The target was an Hpt domain-containing protein with this sequence: MLIEVDKELEDVFPVYIRNRQEDLMNLEISLERKDFDVLKQIGHKVAGNAAGYGLQDLGKFAKDLESSAADKKLDECQKLVVQMKDYIKGLELKFV

The starting design was a 75-residue helical minibinder: MTLDEIEKELFEAEEETFERGKRLLAALREASEKSGISEEYEEAAFDFSIALVDATDAFLRLKDFVKEMKKAEAQ

A model of the two together, with the target as the first chain:
Amino acid sequence: MLIEVDKELEDVFPVYIRNRQEDLMNLEISLERKDFDVLKQIGHKVAGNAAGYGLQDLGKFAKDLESSAADKKLDECQKLVVQMKDYIKGLELKFV
Amino acid sequence: MTLDEIEKELFEAEEETFERGKRLLAALREASEKSGISEEYEEAAFDFSIALVDATDAFLRLKDFVKEMKKAEAQ
């Protein structure tokens, strides 16, 4: 998915993605442990910061993850983590 | 200051910090490219980028605390 990103974000964007890749690893661990508190916490964090990087869809997935974790819907959390992972893997950036 | 005023200041500080930080990094990158700077300078810019991105998480925690305090005050 091609995302046009403000050129002023060029230096911070790789760091942001690296942090989200670390979050994804923690989400996968939390899914295995059924740790809904960590799933909810990470979902809340990503929902709060993704739009500032132009990643509105990532923020949507993360918000849904936060809600699903609060309701302890494990299968839905798993599906959303896969969606977040695929979204980040499929990013194509154009700094404008 | 009221909690509403603190919340407003917190959102403004978050936006200002991030916007100014990213603009500064962009300006430093341009200056660095013109001067042929050392690897040490690039390392400092990368360290700042890490701190700036991590500050977003810190602001989120503070905003959450303010929301909790407002709930307690309303009860």

The site was largely helical. The binder's first helix set F18 against target L9, V12 and Y53, while its K22, R23 and R29 formed salt bridges with target D6, E8 and D11. The second helix covered target V12, V15 and Y16 and hydrogen-bonded to target N19, N49 and H44. All structures and binding changes described here were computed, not measured.

The first edit, L60Q, was predicted to impair binding. The leucine, in the second helix, had rested against target K45 and G48, and the glutamine design had no reliable placement. Loss of nonpolar contact may have mattered in this background.

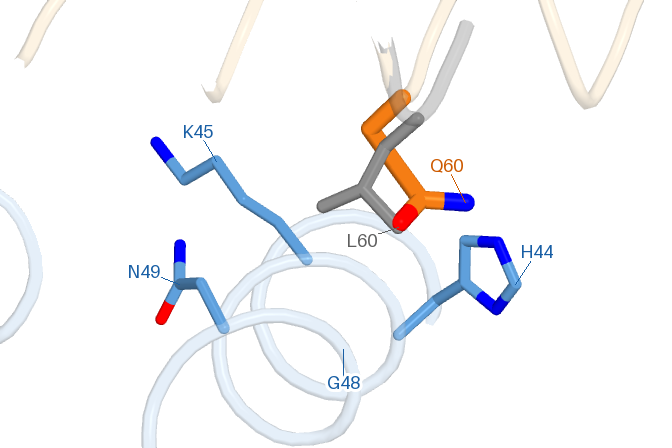
L60Q near target H44, K45, G48 and N49, with the old side chain gray, the new one orange and target residues blue. Throughout, dashed lines are the polar contacts of just the one model drawn; the discussion ignores those that don't recur across predictions.

V53W/L60Q/D64S was also expected to hurt. Binder V53 had nestled against target V12, V15 and Y16, and binder D64 had hydrogen-bonded to target H44. Tryptophan might have been too large, or serine too short, but the modelled complex was too uncertain to say.

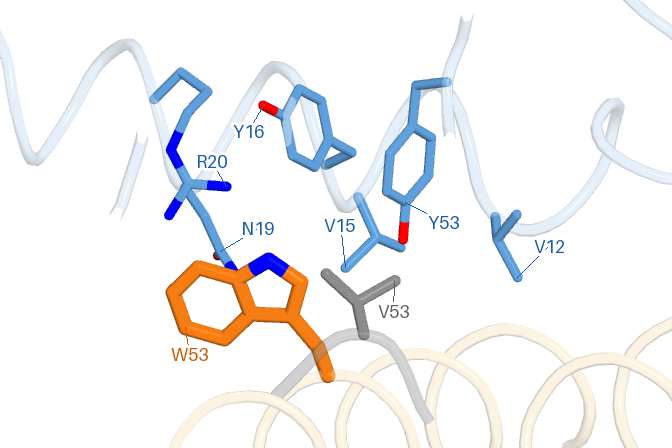
V53W, overlaid on the earlier pose, near target V12, V15 and Y16.

With R23Y/I50M, predicted binding weakened. The edits removed the positive charge paired with target E8 and put a more flexible side chain where isoleucine had met target V15. No dependable new contacts emerged to distinguish the two effects.

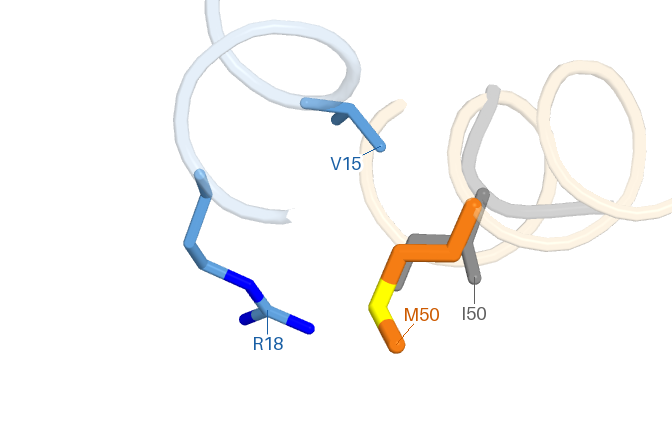
I50M beside target V15 and R18.

S49A/E68A was predicted to improve binding and became the best design so far. Binder S49 had grazed target D11, V12 and V15, and alanine still brushed D11 and V15, while binder position 68 had no lasting contact in either form. Contacts did not explain the gain, although alanine's preference for helices may have steadied the second helix.

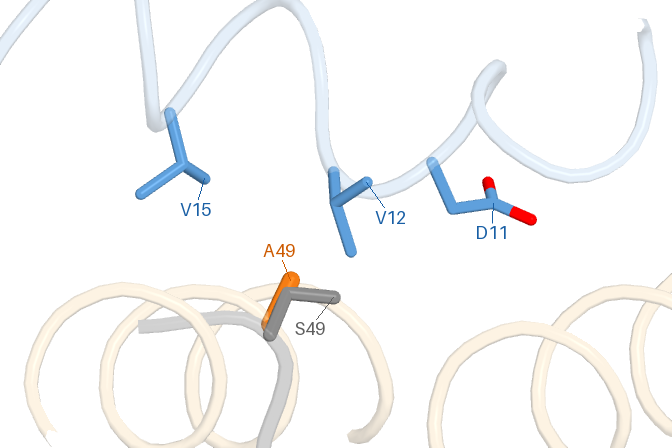
S49A near target D11, V12 and V15.

On this new background, V53Y/D57R was expected to hurt badly. Binder D57 had formed a salt bridge with target R20 and a hydrogen bond with target N49. The new arrangement was uncertain, but arginine could have repelled target R20, and tyrosine could have crowded the valine's hydrophobic patch.

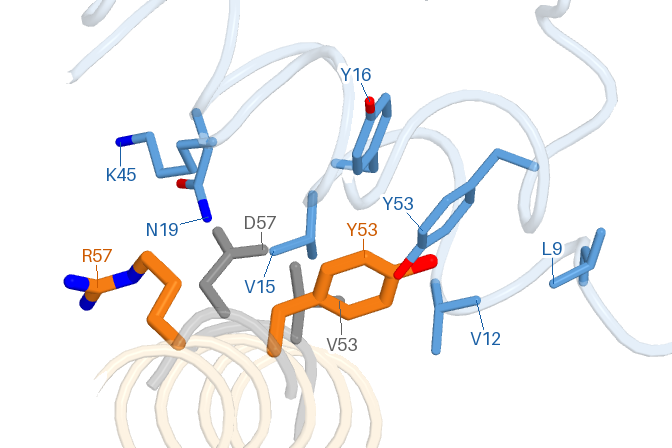
V53Y/D57R, overlaid on the earlier pose, near target V12, V15, Y16, N19 and K45.

F18Y was predicted to impair binding. The phenylalanine had lain against target L9, V12 and Y53, whereas the tyrosine design could not be placed with confidence. A hydroxyl is costly to bury without a partner, which may explain why so small an addition mattered.

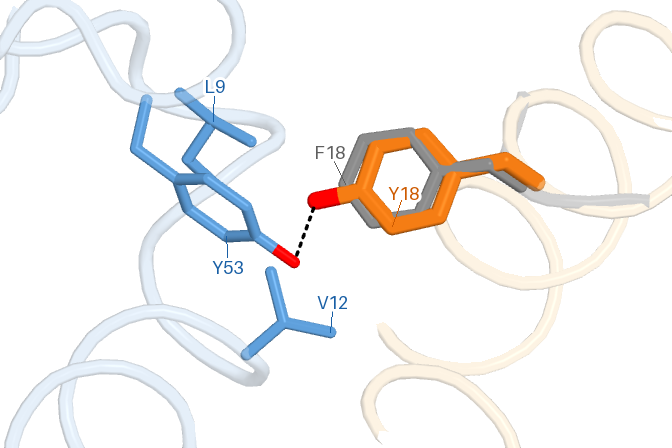
F18Y beside target L9, V12 and Y53.

For D57N, the prediction was a large loss of binding. Asparagine kept roughly the shape of the aspartate that had engaged target R20 and N49, but lacked its charge. Although the new contacts were unresolved, this suggested that the salt bridge was important.

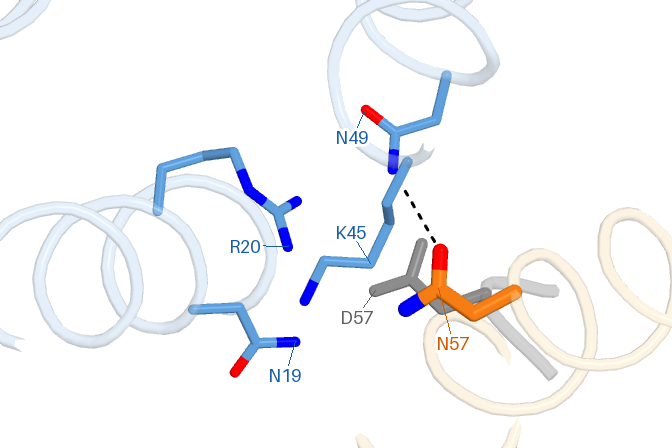
D57N near target N19, R20, K45 and N49.

F18I/A26P was expected to hurt severely. It took the aromatic ring away from target L9, V12 and Y53 and put proline into the first helix, where alanine had skimmed target D11. No trustworthy complex resulted, and either poorer packing or a distorted helix could have been responsible.

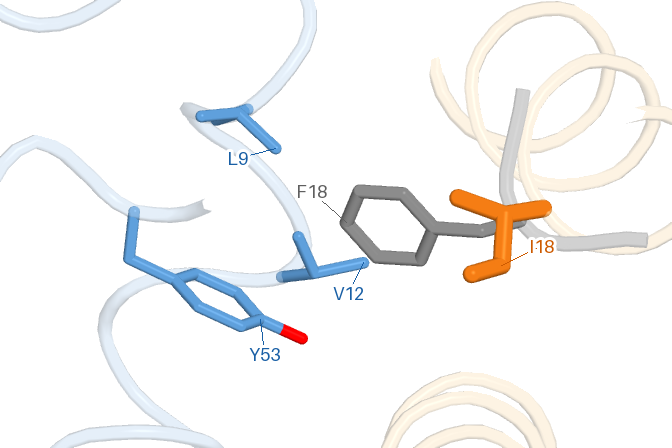
F18I beside target L9, V12 and Y53.

Predicted binding fell sharply with L25Y/F46W/V53F. Binder L25 had leaned on target D11, while binder F46 had no persistent contact in the best design so far. The new rings could not be reliably located. Crowding at binder position 53 would fit the tryptophan and tyrosine results, though none of these enlargements was tried alone.

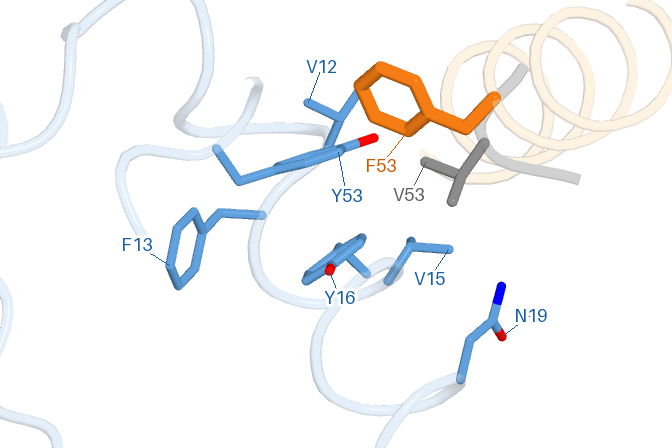
V53F, overlaid on the earlier pose, near target V12, F13, V15 and Y16.

I50V/D57N was predicted to impair binding. It shortened a side chain lying against target V15 and R18 and again neutralized the partner of target R20. The missing charge was the likelier cause, but the uncertain structure did not explain why the loss was smaller than with D57N alone.

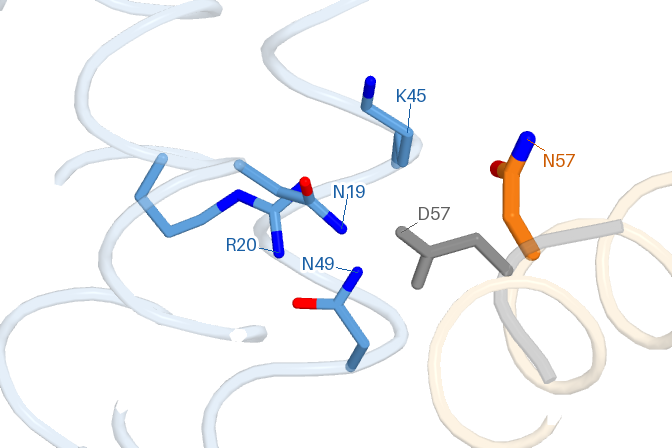
The D57N edit of this pair, near target N19, R20, K45 and N49.

F18N/R29K was expected to hurt greatly. Lysine retained the charge with which binder R29 had bridged to target D11, albeit with less reach, whereas asparagine was a small, polar substitute for the ring against target L9, V12 and Y53. Chemistry pointed to F18N, but there was no credible pose or single edit to confirm it.

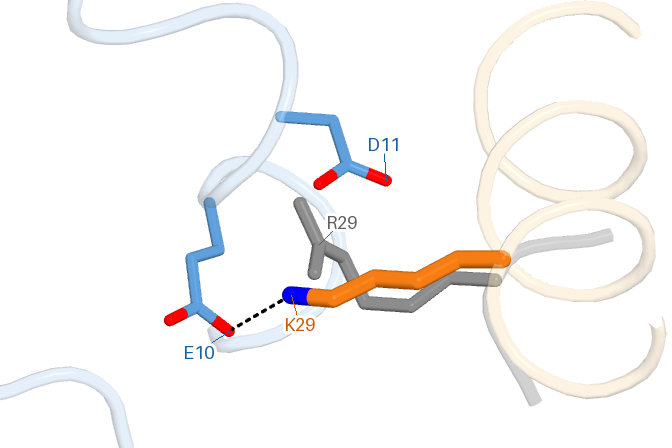
R29K near target E10 and D11.

L25M/L52G/D57E brought a steep predicted drop in binding. The replaced residues had, respectively, met target D11, brushed target V12 and engaged target R20 and N49. Their successors' contacts were unclear. Methionine and glutamate conserved the original chemistry, so glycine's tendency to loosen helices was a plausible but untested cause.

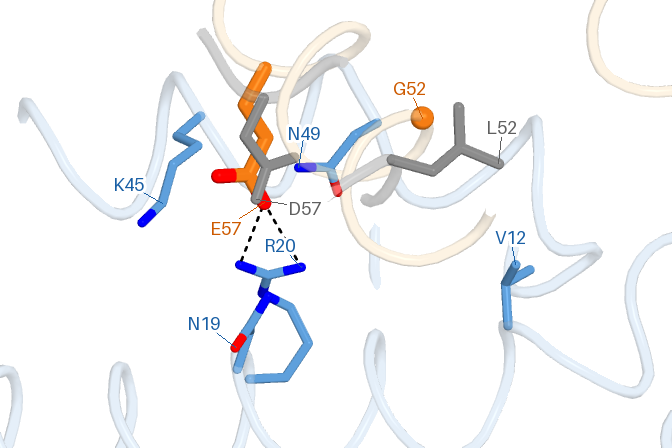
D57E and L52G near target V12, N19, R20 and N49.

S38E was expected to help, and it was carried forward. Neither residue at this second-helix position kept contact with the target, although binder A26 now settled against target E8. The benefit was presumably indirect, perhaps because glutamate favors helices more than serine does.

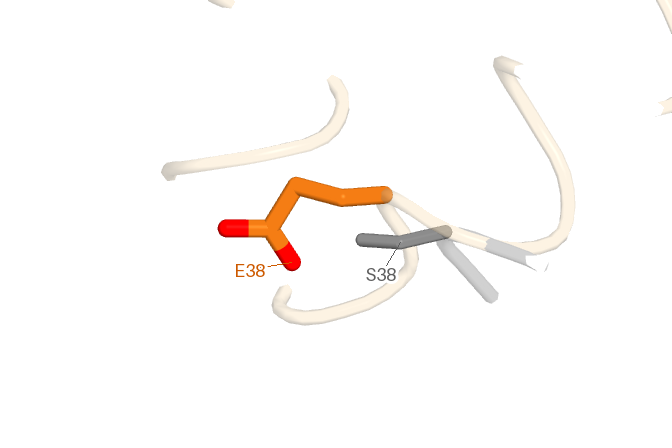
S38E, with no target residue close enough to be drawn.

D57E/L60Q was predicted to improve binding, and both edits joined the best design so far. Glutamate preserved the salt bridge to target R20 and hydrogen-bonded to target N19 instead of N49. Glutamine only skirted target H44 and G48, where leucine had pressed against H44 and K45, and binder V53 lost contact with target Y16. Since L60Q alone had been expected to hurt, the longer acid may have supplied the gain, though the background had also changed.

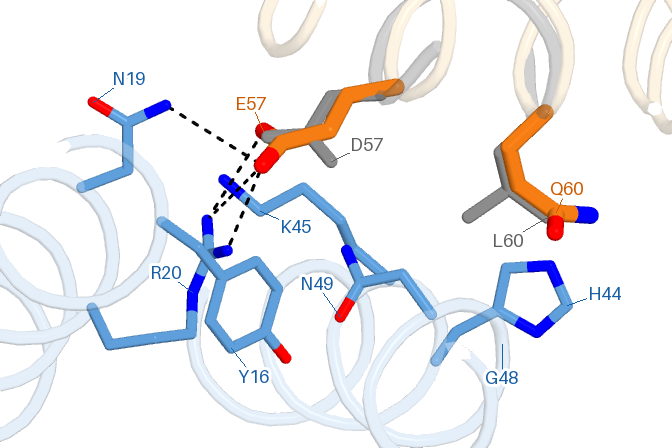
D57E/L60Q near target N19, R20, H44, K45, G48 and N49.

F18T/E57K was predicted to impair binding severely. The binder adopted a different pose, with its T18 against target I29 and R33 and its K57 against target E32. Removing the aromatic ring while reversing the charge facing target R20 probably left too little to hold the earlier arrangement.

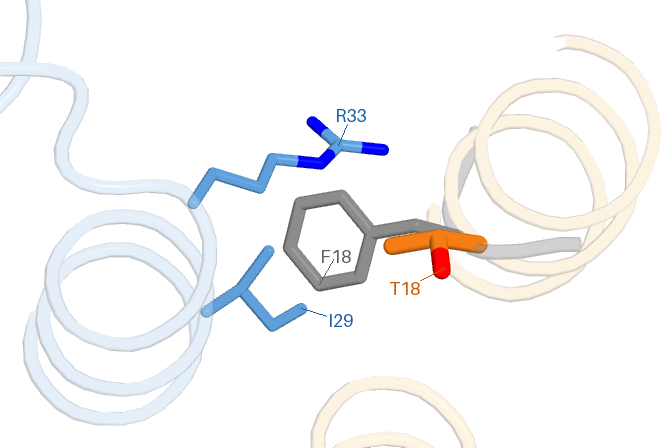
F18T near target I29 and R33, with the old binder overlaid on the new pose.

With I50V/E57D, binding was expected to suffer. Valine still met target V15, and aspartate kept the bridge to target R20 while its hydrogen bond moved from target N19 back to N49. Binder V53 regained target Y16, and binder Q60 gained packing and a hydrogen bond with target H44. These added contacts offered no explanation for the loss.

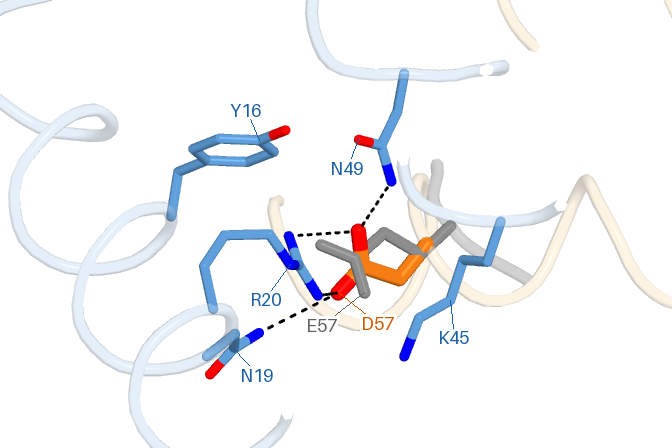
E57D near target Y16, N19, R20, K45 and N49.

L25F/E57F was expected to hurt badly. One ring replaced the leucine beside target D11, and the other replaced the glutamate engaging target N19 and R20. The binder's position became uncertain. Phenylalanine could make neither of the glutamate's polar interactions, a likely cost given the other designs lacking this acid.

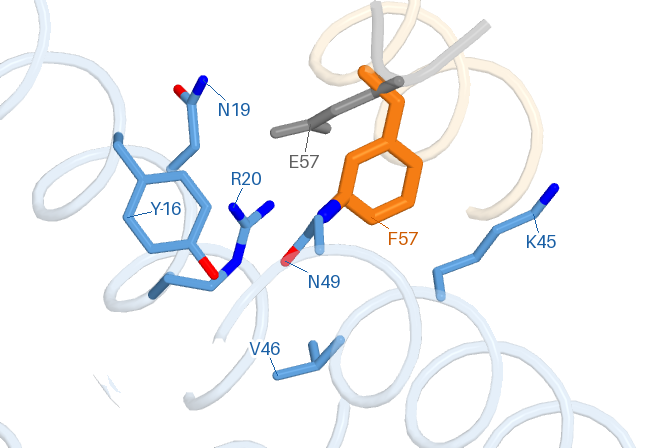
E57F near target Y16, N19, R20 and N49.

I50V alone left predicted binding essentially unchanged and was not kept. Both side chains rested on target V15, so isoleucine's extra carbon seemed dispensable. This pointed to E57D as the source of the loss in I50V/E57D, perhaps because the shorter acid no longer reached target N19.

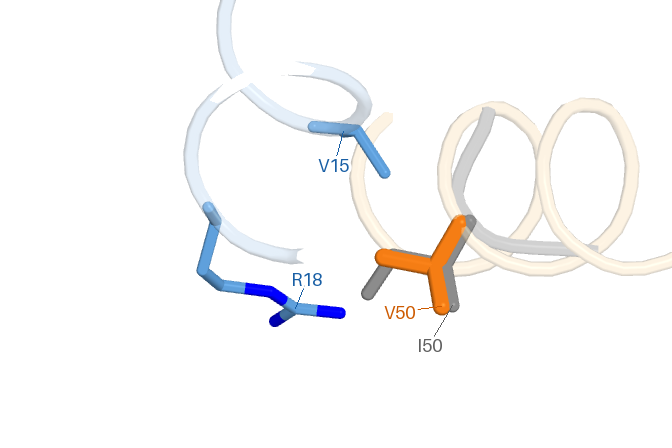
I50V beside target V15 and R18.

F11K/R23H/A26S, all in the first helix, was predicted to improve binding and was kept. Binder R23 had by then been touching target E8 without a salt bridge, and histidine maintained that contact while adding a hydrogen bond. Serine lay against target E8 as alanine had, and binder position 11 had no stable contact before or after. The new bond may have contributed, but no edit was isolated.

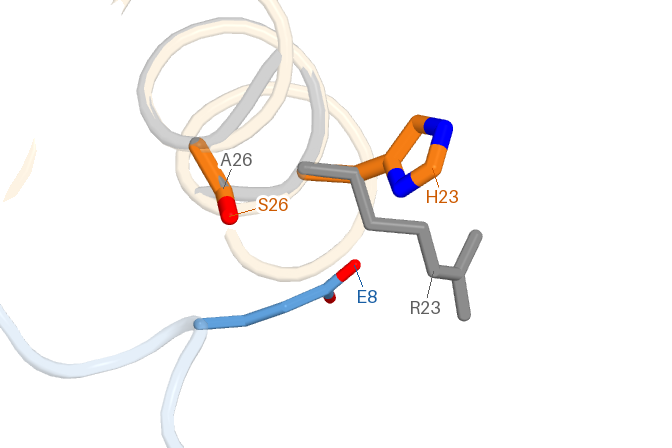
A26S and R23H beside target E8.

This was the best design overall. It carried F11K/R23H/A26S/S38E/S49A/D57E/L60Q/E68A and was predicted to bind far better than the starting design, through a confidently modelled interface. Its sequence was: MTLDEIEKELKEAEEETFERGKHLLSALREASEKSGIEEEYEEAAFDFAIALVDATEAFQRLKDFVKAMKKAEAQ

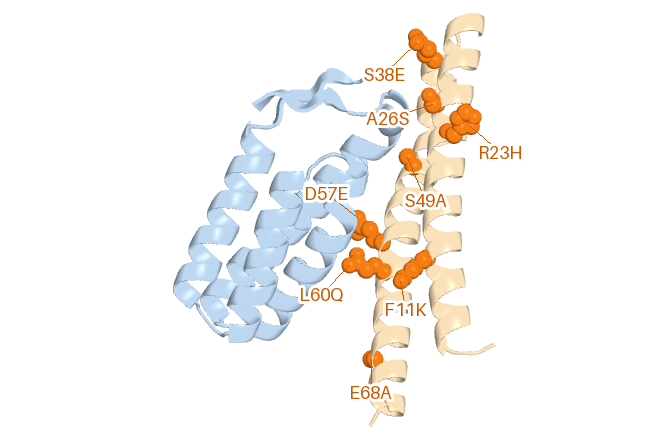
The final complex, with the target pale blue, the binder pale orange and side chains that differ from the start as orange spheres.

Taken together, the predictions favored a closely fitted hydrophobic center flanked by complementary charges. The clearest preferences were phenylalanine at binder position 18, against target L9, V12 and Y53, and an acid at binder position 57, facing target R20, with glutamate preferred in the later background. Compact valine suited binder position 53, and either isoleucine or valine at position 50 covered target V15.

Around this center, binder K22 paired with target D6 and E8, and binder R29 with target D11. Binder H23, Y41 and D54 hydrogen-bonded to target E8, D11 and N19, respectively, and binder Q60 and D64 to target H44, the glutamine through that residue's backbone. The individual worth of these contacts was not established. The predictions also rewarded some helix-favoring edits with little or no target contact. They disfavored replacing binder F18 or losing the negative charge at position 57 and, on the weaker evidence of combined edits, placing aromatics at position 53 or introducing proline or glycine within the helices.